The target is a carrier domain-containing protein from Acidobacteriaceae, possibly just one domain of it: MQIAINSTADIEALLIKLIKEGNPETPAEVVESKTVPFKDIKGFDSLSALEILTELEEETGIHVEDDIFYVDVKPKKFRSIQETASAIWATLQKGGKQHA

The starting design is an 87-residue minibinder: SYSLVVDIFELFEIFYYYRPYLPPEQRKVFRKEIVKKLKEYFKKRGLKLSPGPSDGEEQELSEEEEREVLEDIERIMMEVLEEVKNQ

Here is the predicted structure of the unmutated complex.
């Protein structure tokens, strides 16, 4: 059974959980709403990001674009966890759906 | 240990080049397989992908070595794409 998502806060909480699970050496207090994973989490890279998105998709059924952790790729600008959750929520509102 | 300082933009450009040709269900499988294959590749090479803040304690690959790794990554992505297209 997949987790139901009803707000950006639900997505944010899930992202924090998954990022903490994937980065056990990072102090828990570092992983919060304003954290920018690519900048603030040692060792967080594009593979970590894709892995987190894959896990999120499996738990929720939400389709998430591979570059969701970026504000822009040229020039490179990275999203915070809160901004990432908002971007995912916005995608869902535009016609993304949770899969059954 | 050595780290690869790969511009995340370059990785996504390679990946973006191939993605428009896949239906959504195949894109999910493609992403999972890419993550799996690249983790195996980096482990085999003793490399870390580090697009964010440098630790300053790891040596970086030369420009030529980075190019070779990016070519290998593209080759891996192309192989997975063909596997996904053929099921």
């Amino acid at each position: 059974m997949q987790i139901a998502i009803n707000s950006t806060a639900d997505i944010e909480a899930l992202l924090i959980k998954l990022i903490k699970e994937g980065n056990p050496e990072t102090p828990a207090e570092v992983v919060e709403s304003k954290t920018v994973p690519f900048k603030d989490i040692k060792g967080f890279d594009s593979l970590s990001a894709l892995e987190i998105l894959t896990e999120l998709e499996e738990e929720t059924g939400i389709h998430v674009e591979d570059d969701i952790f970026y504000v822009d790729v040229k020039p490179k600008k990275f999203r915070s966890i809160q901004e990432t959750a908002s971007a995912i929520w916005a995608t869902l509102q535009k016609g993304g759906k949770q899969h059954a | 240990s050595y780290s690869l300082v790969v511009d995340i933009f370059e990785l996504f450009e390679i990946f973006y080049y191939y993605r428009p040709y896949l239906p959504p269900e195949q894109r999910k499988v493609f992403r999972k397989e890419i993550v799996k294959k690249l983790k195996e590749y980096f482990k085999k090479r003793g490399l870390k992908l580090s697009p964010g803040p440098s630790d300053g304690e790891e040596q970086e690959l030369s420009e030529e070595e980075e190019r070779e790794v990016l070519e290998d990554i593209e080759r891996i992505m192309m192989e997975v794409l063909e596997e996904v297209k053929n099921q």

The site centers on a helical stretch of the target, where hydrophobic L47 and L50 lie among the acids D45, E51, E57 and E58. Loops add D66, D67, Y70, V73 and K76. The binder faces it with its first two helices, two short strands and a loop. Nothing here has been assayed: all structures and effects on binding are computed. Mutations are always in the binder, and each mutant is made from and compared with the incumbent, the best design so far.

Problem. V35, on helix 2, rests against target L50. What is the predicted binding outcome of V35D?

Solution. A reduction. The mutant has no reliable modelled pose. Aspartate probably pays to bury its charge against a leucine, close to acidic target E51. V35 stays.

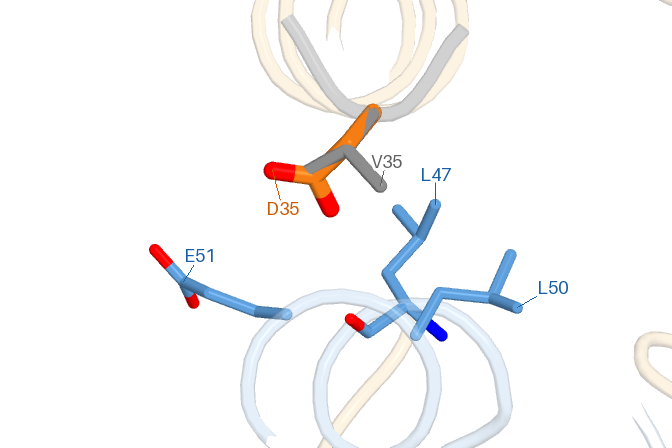
V35D overlaid on the incumbent's pose near target L47, L50 and E51, with the old side chain gray, the new one orange and target residues blue. The close-ups each come from a single predicted structure, whose polar contacts are dashed; a bond that most other predictions lack is treated as absent in the text.

Problem. I8, on helix 1, packs against target S46. Is I8S predicted to improve binding, or is it a liability?

Solution. It improves predicted binding and becomes the incumbent. The binder shifts, and S8 grazes target D45, S46 and Y70. A small polar residue may let the helix settle more comfortably here.

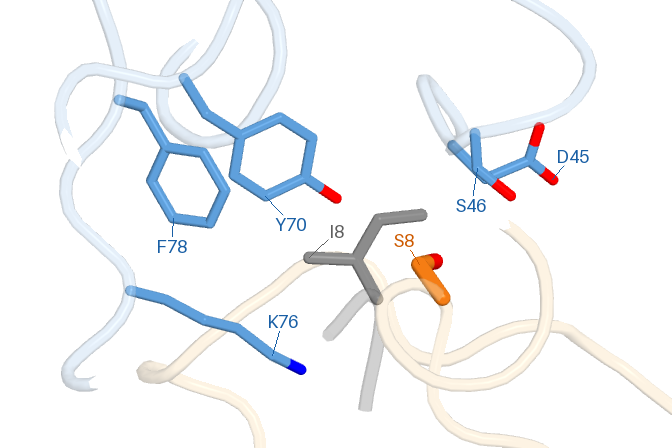
I8S with target D45, S46 and Y70.

Problem. S8 makes only those light contacts. On helix 2, R31 lies against target L50 and T54 and forms salt bridges with E57 and D66, while K39 pairs with target E51. Predicted gain, loss or no change from S8Y, R31N and K39I?

Solution. Loss, with no dependable pose. Removing two positive charges from an acidic interface is a plausible cause, as is bulk at position 8, but the effects cannot be separated.

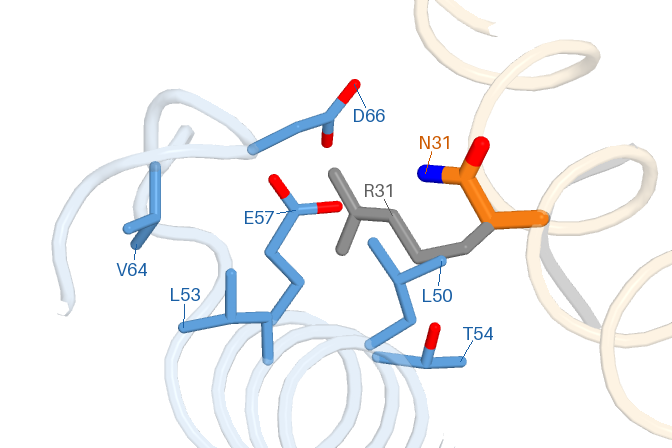
R31N overlaid on the incumbent's pose near target L50, T54, E57 and D66.

Problem. On helix 1, F9 packs against target V73 and K74, and R19 forms a salt bridge with target D66. Estimate whether F9A with R19V improves, impairs or maintains binding.

Solution. Likely maintains, so the incumbent stays. Both smaller residues only brush their former partners. Binder E13 gains a salt bridge to target K74, and binder Y16 a hydrogen bond to target D67, which may compensate.

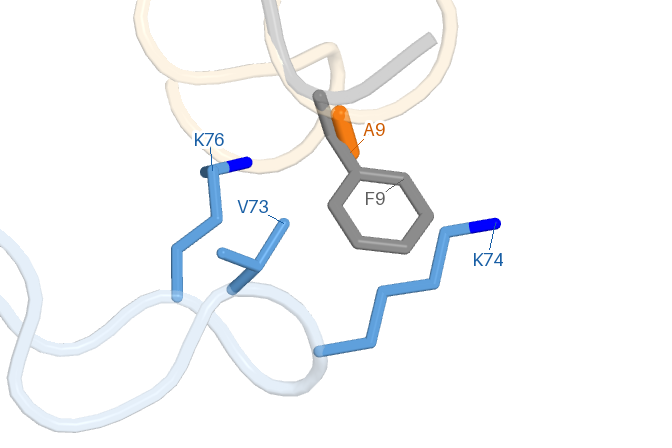
F9A with target V73, K74 and K76.

Problem. F9 touches target V73 and K74, F42 on helix 2 touches target L47, and loop residue P53 touches target F78. What is the predicted binding outcome of F9A, F42L and P53A?

Solution. No meaningful shift, and none is kept. A9 meets target K76, L42 skims L47, and A53 lies loosely along target residues 38 to 42. Binder F12 picks up target V73, perhaps covering for the missing ring.

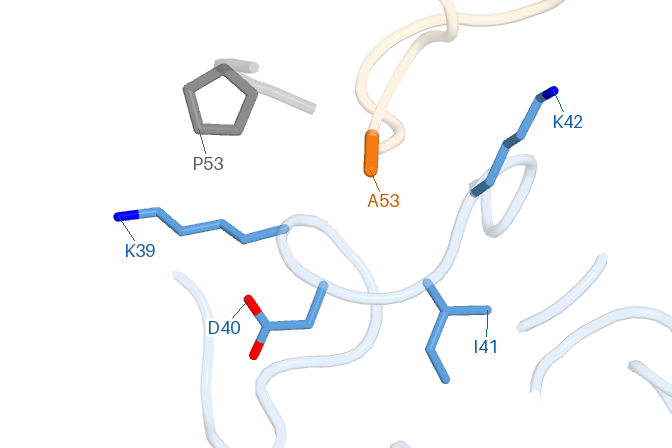
P53A near target K39, D40, I41 and K42, with the old binder overlaid on the new pose.

Problem. R31 bridges target E57 and D66, V35 packs against target L50 and E51, and L49, on strand 2, against target D45 and L47. Are R31K, V35L and L49F expected to improve binding, or are they a liability?

Solution. A large predicted liability, leaving no trustworthy pose. Although the changes look conservative, lysine lacks arginine's broad hydrogen-bonding head, and the two larger hydrophobes may crowd the interface. Any of them could be responsible.

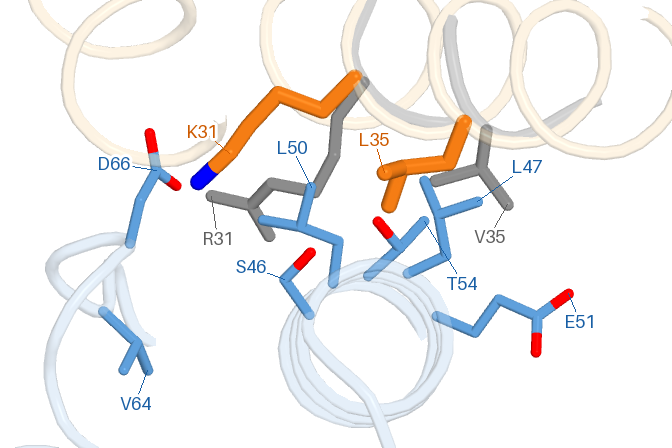
R31K and V35L overlaid on the incumbent's pose near target L50, E51, T54 and D66.

Problem. F15, on helix 1, lies against target L50 and D66. Predicted gain, loss or no change from F15Y?

Solution. No change, so it is not adopted. Y15 still packs against D66 but leaves L50, and its hydroxyl finds no steady partner.

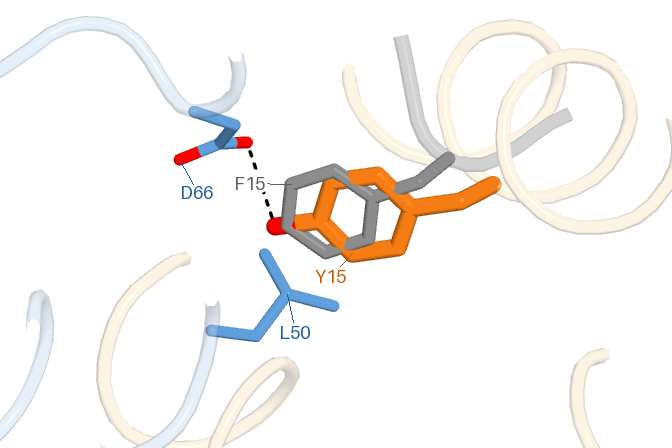
F15Y with target L50 and D66.

Problem. E13, on helix 1, has no lasting target contact. F15 touches target L50 and D66, K39 pairs with target E51, and loop residue G52 grazes target F78. Estimate whether E13M, F15Y, K39R and G52N improve, impair or maintain binding.

Solution. Likely improves, by a wide margin, and all four enter the incumbent. R39 bridges target D45 and E51, hydrogen-bonds to S48 and packs against L47. Y15 now keeps L50 and hydrogen-bonds to D66, M13 brushes target V73, and N52 makes no steady contact. Arginine's richer network is an attractive explanation, though untested alone. F15Y by itself was neutral, so any benefit from it seems to depend on context.

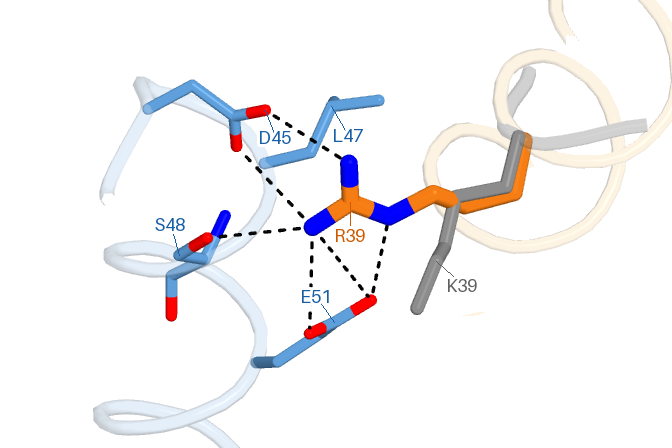
K39R with target D45, L47, S48 and E51.

Problem. In this incumbent S8 hydrogen-bonds to target S46, and F9 packs against target Y70, V73 and K76. Y16, on helix 1, grazes target D66 and D67, and L49 touches target D45 and L47. What is the predicted binding outcome of S8Y, F9Y, Y16D and L49V?

Solution. A large reduction, and the pose moves. Y8 retains only a backbone hydrogen bond to S46 and leans on S46 and Y70. Y9 keeps just V73, V49 loses L47, and D16 has no steady contact. Bulk at position 8 and a new acid near the target's aspartates may both hurt.

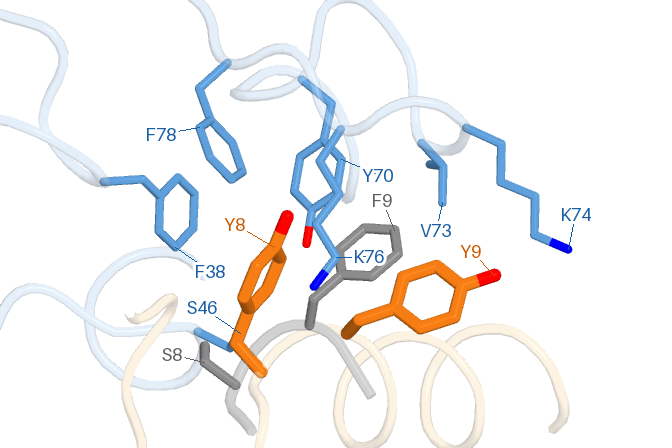
S8Y and F9Y with target S46, Y70, V73 and K76.

Problem. F9 sits against target Y70, V73 and K76, Y15 hydrogen-bonds to target D66, and R39 bridges target D45 and E51. Are F9W, Y15K and R39L expected to improve binding, or are they a liability?

Solution. A severe predicted liability, with no reliable pose. Leucine cannot reproduce arginine's polar network, lysine gives up the ring beside target L50, and tryptophan may be too large. Their shares of the loss are unknown.

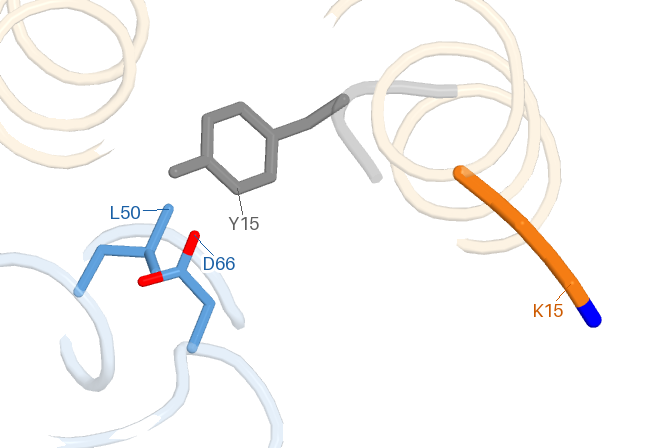
Y15K overlaid on the incumbent's pose near target L50 and D66.

Problem. F9 and, faintly, M13 touch target V73. V35 packs against target L47, L50 and E51, and L49 against D45 and L47. Predicted gain, loss or no change from F9Y, M13I, V35I and L49Y?

Solution. A large loss, even though Y9 hydrogen-bonds to the backbone of V73, I13 packs against it and Y49 keeps both partners. I35 loses L47, and binder S8 loses two hydrogen bonds to target S46. The added bulk may disturb the close fit there.

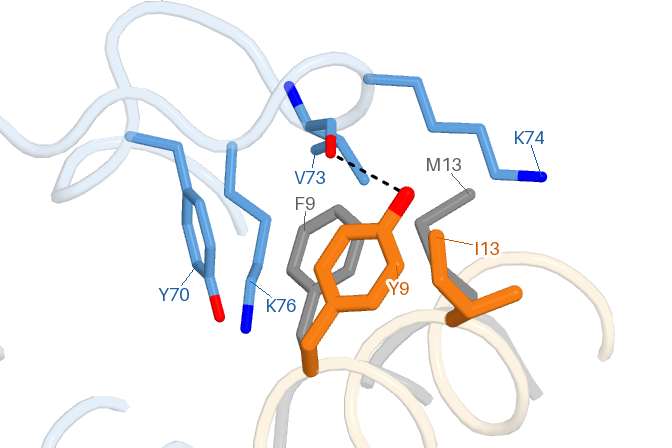
F9Y and M13I with target Y70, V73, K74 and K76.

Problem. The binder's own E57, in a loop, has no stable contact with the target. Estimate whether E57D improves, impairs or maintains binding.

Solution. Likely maintains. D57 is equally unengaged and carries the same charge, so there is little to alter. The incumbent stands.

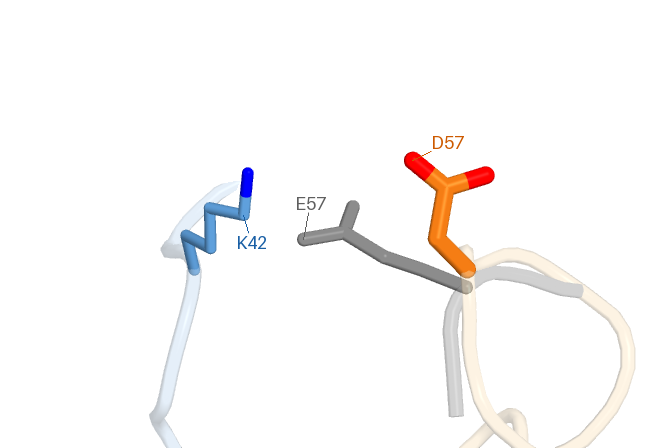
Binder mutation E57D with target K42.

Problem. S8 hydrogen-bonds to target S46, and F12, on helix 1, packs against target D66, D67 and Y70. R19 pairs with target D66, and R31 with both E57 and D66. What is the predicted binding outcome of S8Q, F12L, R19F and R31I?

Solution. A large reduction. The binder shifts, Q8, L12 and F19 lack steady contacts, and I31 only packs against target L50 and T54. New salt bridges from binder R27 and K28, to target E57 and E55, apparently cannot offset losing so many anchors.

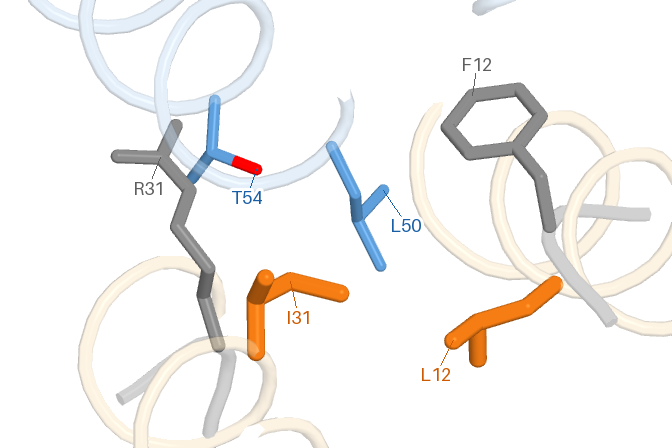
R31I and F12L near target L50 and T54, with the old binder overlaid on the new pose.

Problem. F42 touches target L47. Loop residue P51 packs against target F38, with a backbone hydrogen bond to K76. E82, on helix 3, has no steady target contact. Are F42L, P51V and E82R expected to improve binding, or are they a liability?

Solution. They improve predicted binding, and all three are carried forward. V51 packs against target F38 and D45, and binder F12 gains target S46. L42 only skims L47, and R82 stays unengaged. Valine may fit the loop better, or the added positive charge may suit an acidic target; neither idea is tested alone.

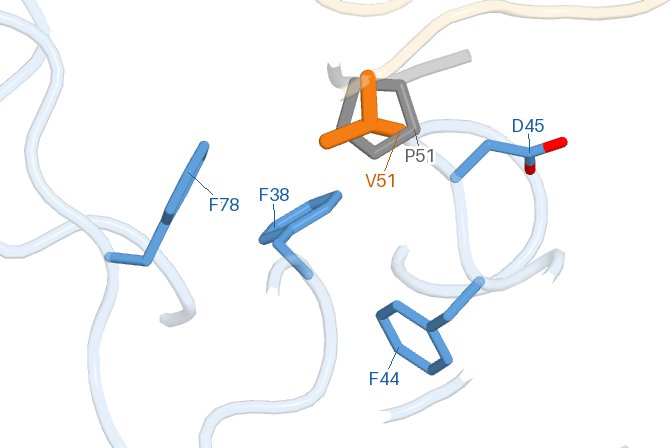
P51V with target F38, F44, D45 and F78.

Problem. K28, on helix 2, rests against target E58. Predicted gain, loss or no change from K28L?

Solution. No change, and K28 stays. L28 packs against target T54 and E57 instead, seemingly an even trade.

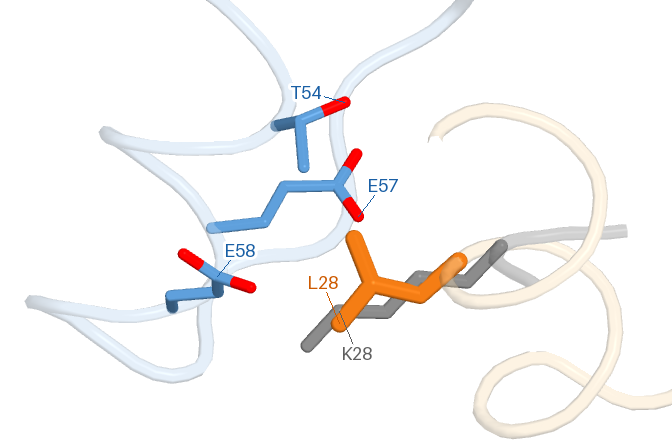
K28L with target T54, E57 and E58.

Problem. E10, E33 and E79, one on each binder helix, make no lasting target contacts. Estimate whether E10D, E33L and E79D improve, impair or maintain binding.

Solution. Likely maintains. The replacements do not engage the target either, which probably explains the indifference. None is retained.

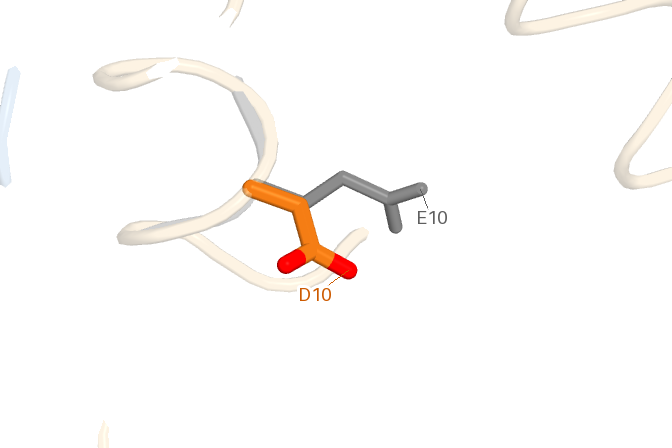
E10D, with no target residue near enough to draw.

Problem. F9 packs against target Y70, V73 and K76, and Y16 against target D66. What is the predicted binding outcome of F9A with Y16L?

Solution. An improvement, giving a new incumbent. A9 touches only K76, and L16 brushes D66 and V73. Binder F12 gains target L50 and V73, and binder D7 forms a salt bridge with target K76. Removing two rings may let F12 seat better. F9A appeared in two neutral mutants, so it cannot simply take the credit.

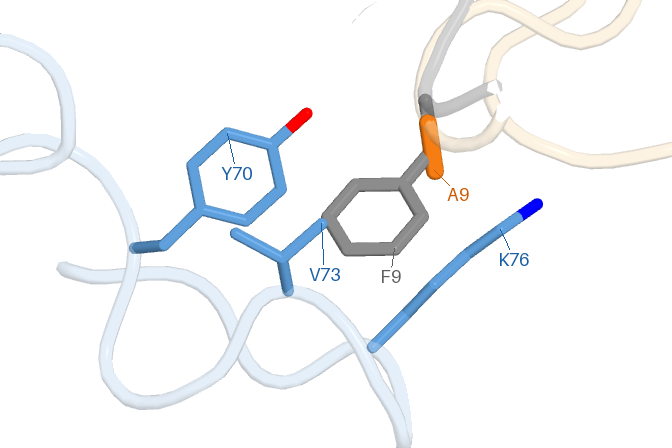
F9A with target Y70, V73 and K76.

Problem. Y15 packs against target L50 and hydrogen-bonds to D66. R31 bridges target E57 and D66 and hydrogen-bonds to T54 and the V64 backbone. K32, on helix 2, touches target T54 and pairs with E58. Are Y15L, R31Y and K32I expected to improve binding, or are they a liability?

Solution. A large predicted liability, so the incumbent holds. L15 and Y31 keep only L50, and I32 has no steady contact. Hydrophobic packing apparently cannot replace the lost salt bridges and hydrogen bonds.

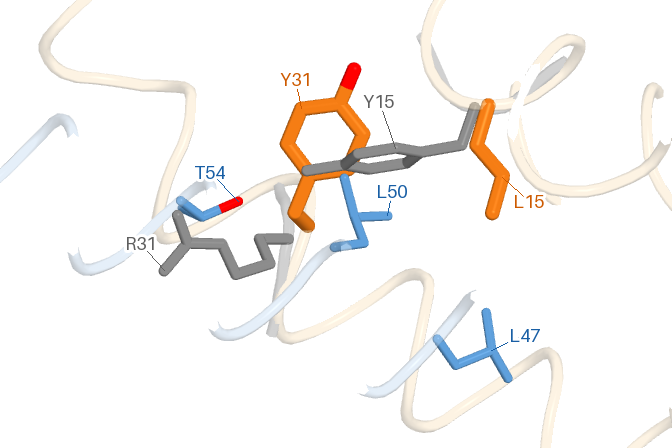
R31Y and Y15L near target L47, L50 and T54, with the old binder overlaid on the new pose.

The best design carries I8S, F9A, E13M, F15Y, Y16L, K39R, F42L, P51V, G52N and E82R. It has a confidently modelled interface and is predicted to bind far better than the start: SYSLVVDSAELFMIYLYYRPYLPPEQRKVFRKEIVKKLREYLKKRGLKLSVNPSDGEEQELSEEEEREVLEDIERIMMEVLREVKNQ

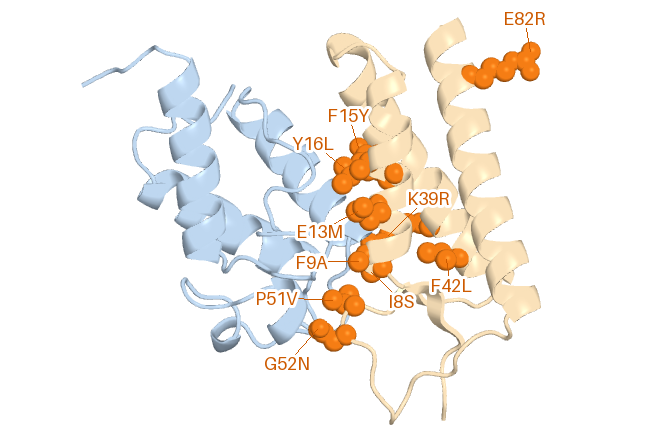
The final complex, with the target pale blue, the binder pale orange and side chains changed from the start as orange spheres.

The predictions favor a binder that covers target L47 and L50 with snug hydrophobic side chains and meets the surrounding acids with positive charge. In the modelled core, V35 touches both leucines, L38 and L49 cover L47, and the rings of F12 and Y15 span L50 and D66. At the rim, R31 pairs with target E57 and D66, R39 with D45 and E51, and K32 with E58. Small side chains are favored on helix 1 at position 8, where serine hydrogen-bonds to target S46, and, in the final context, at position 9.

The predictions argue against an acid at position 35 and, from combined mutants only, against bulk at 8, enlarging 9, 35 or 49, and uncharged residues at 39. Every mutant that replaces R31, even with lysine, fares worse, though each carries other changes too. The substitutions tried at 10, 28, 33, 57 and 79 make little predicted difference.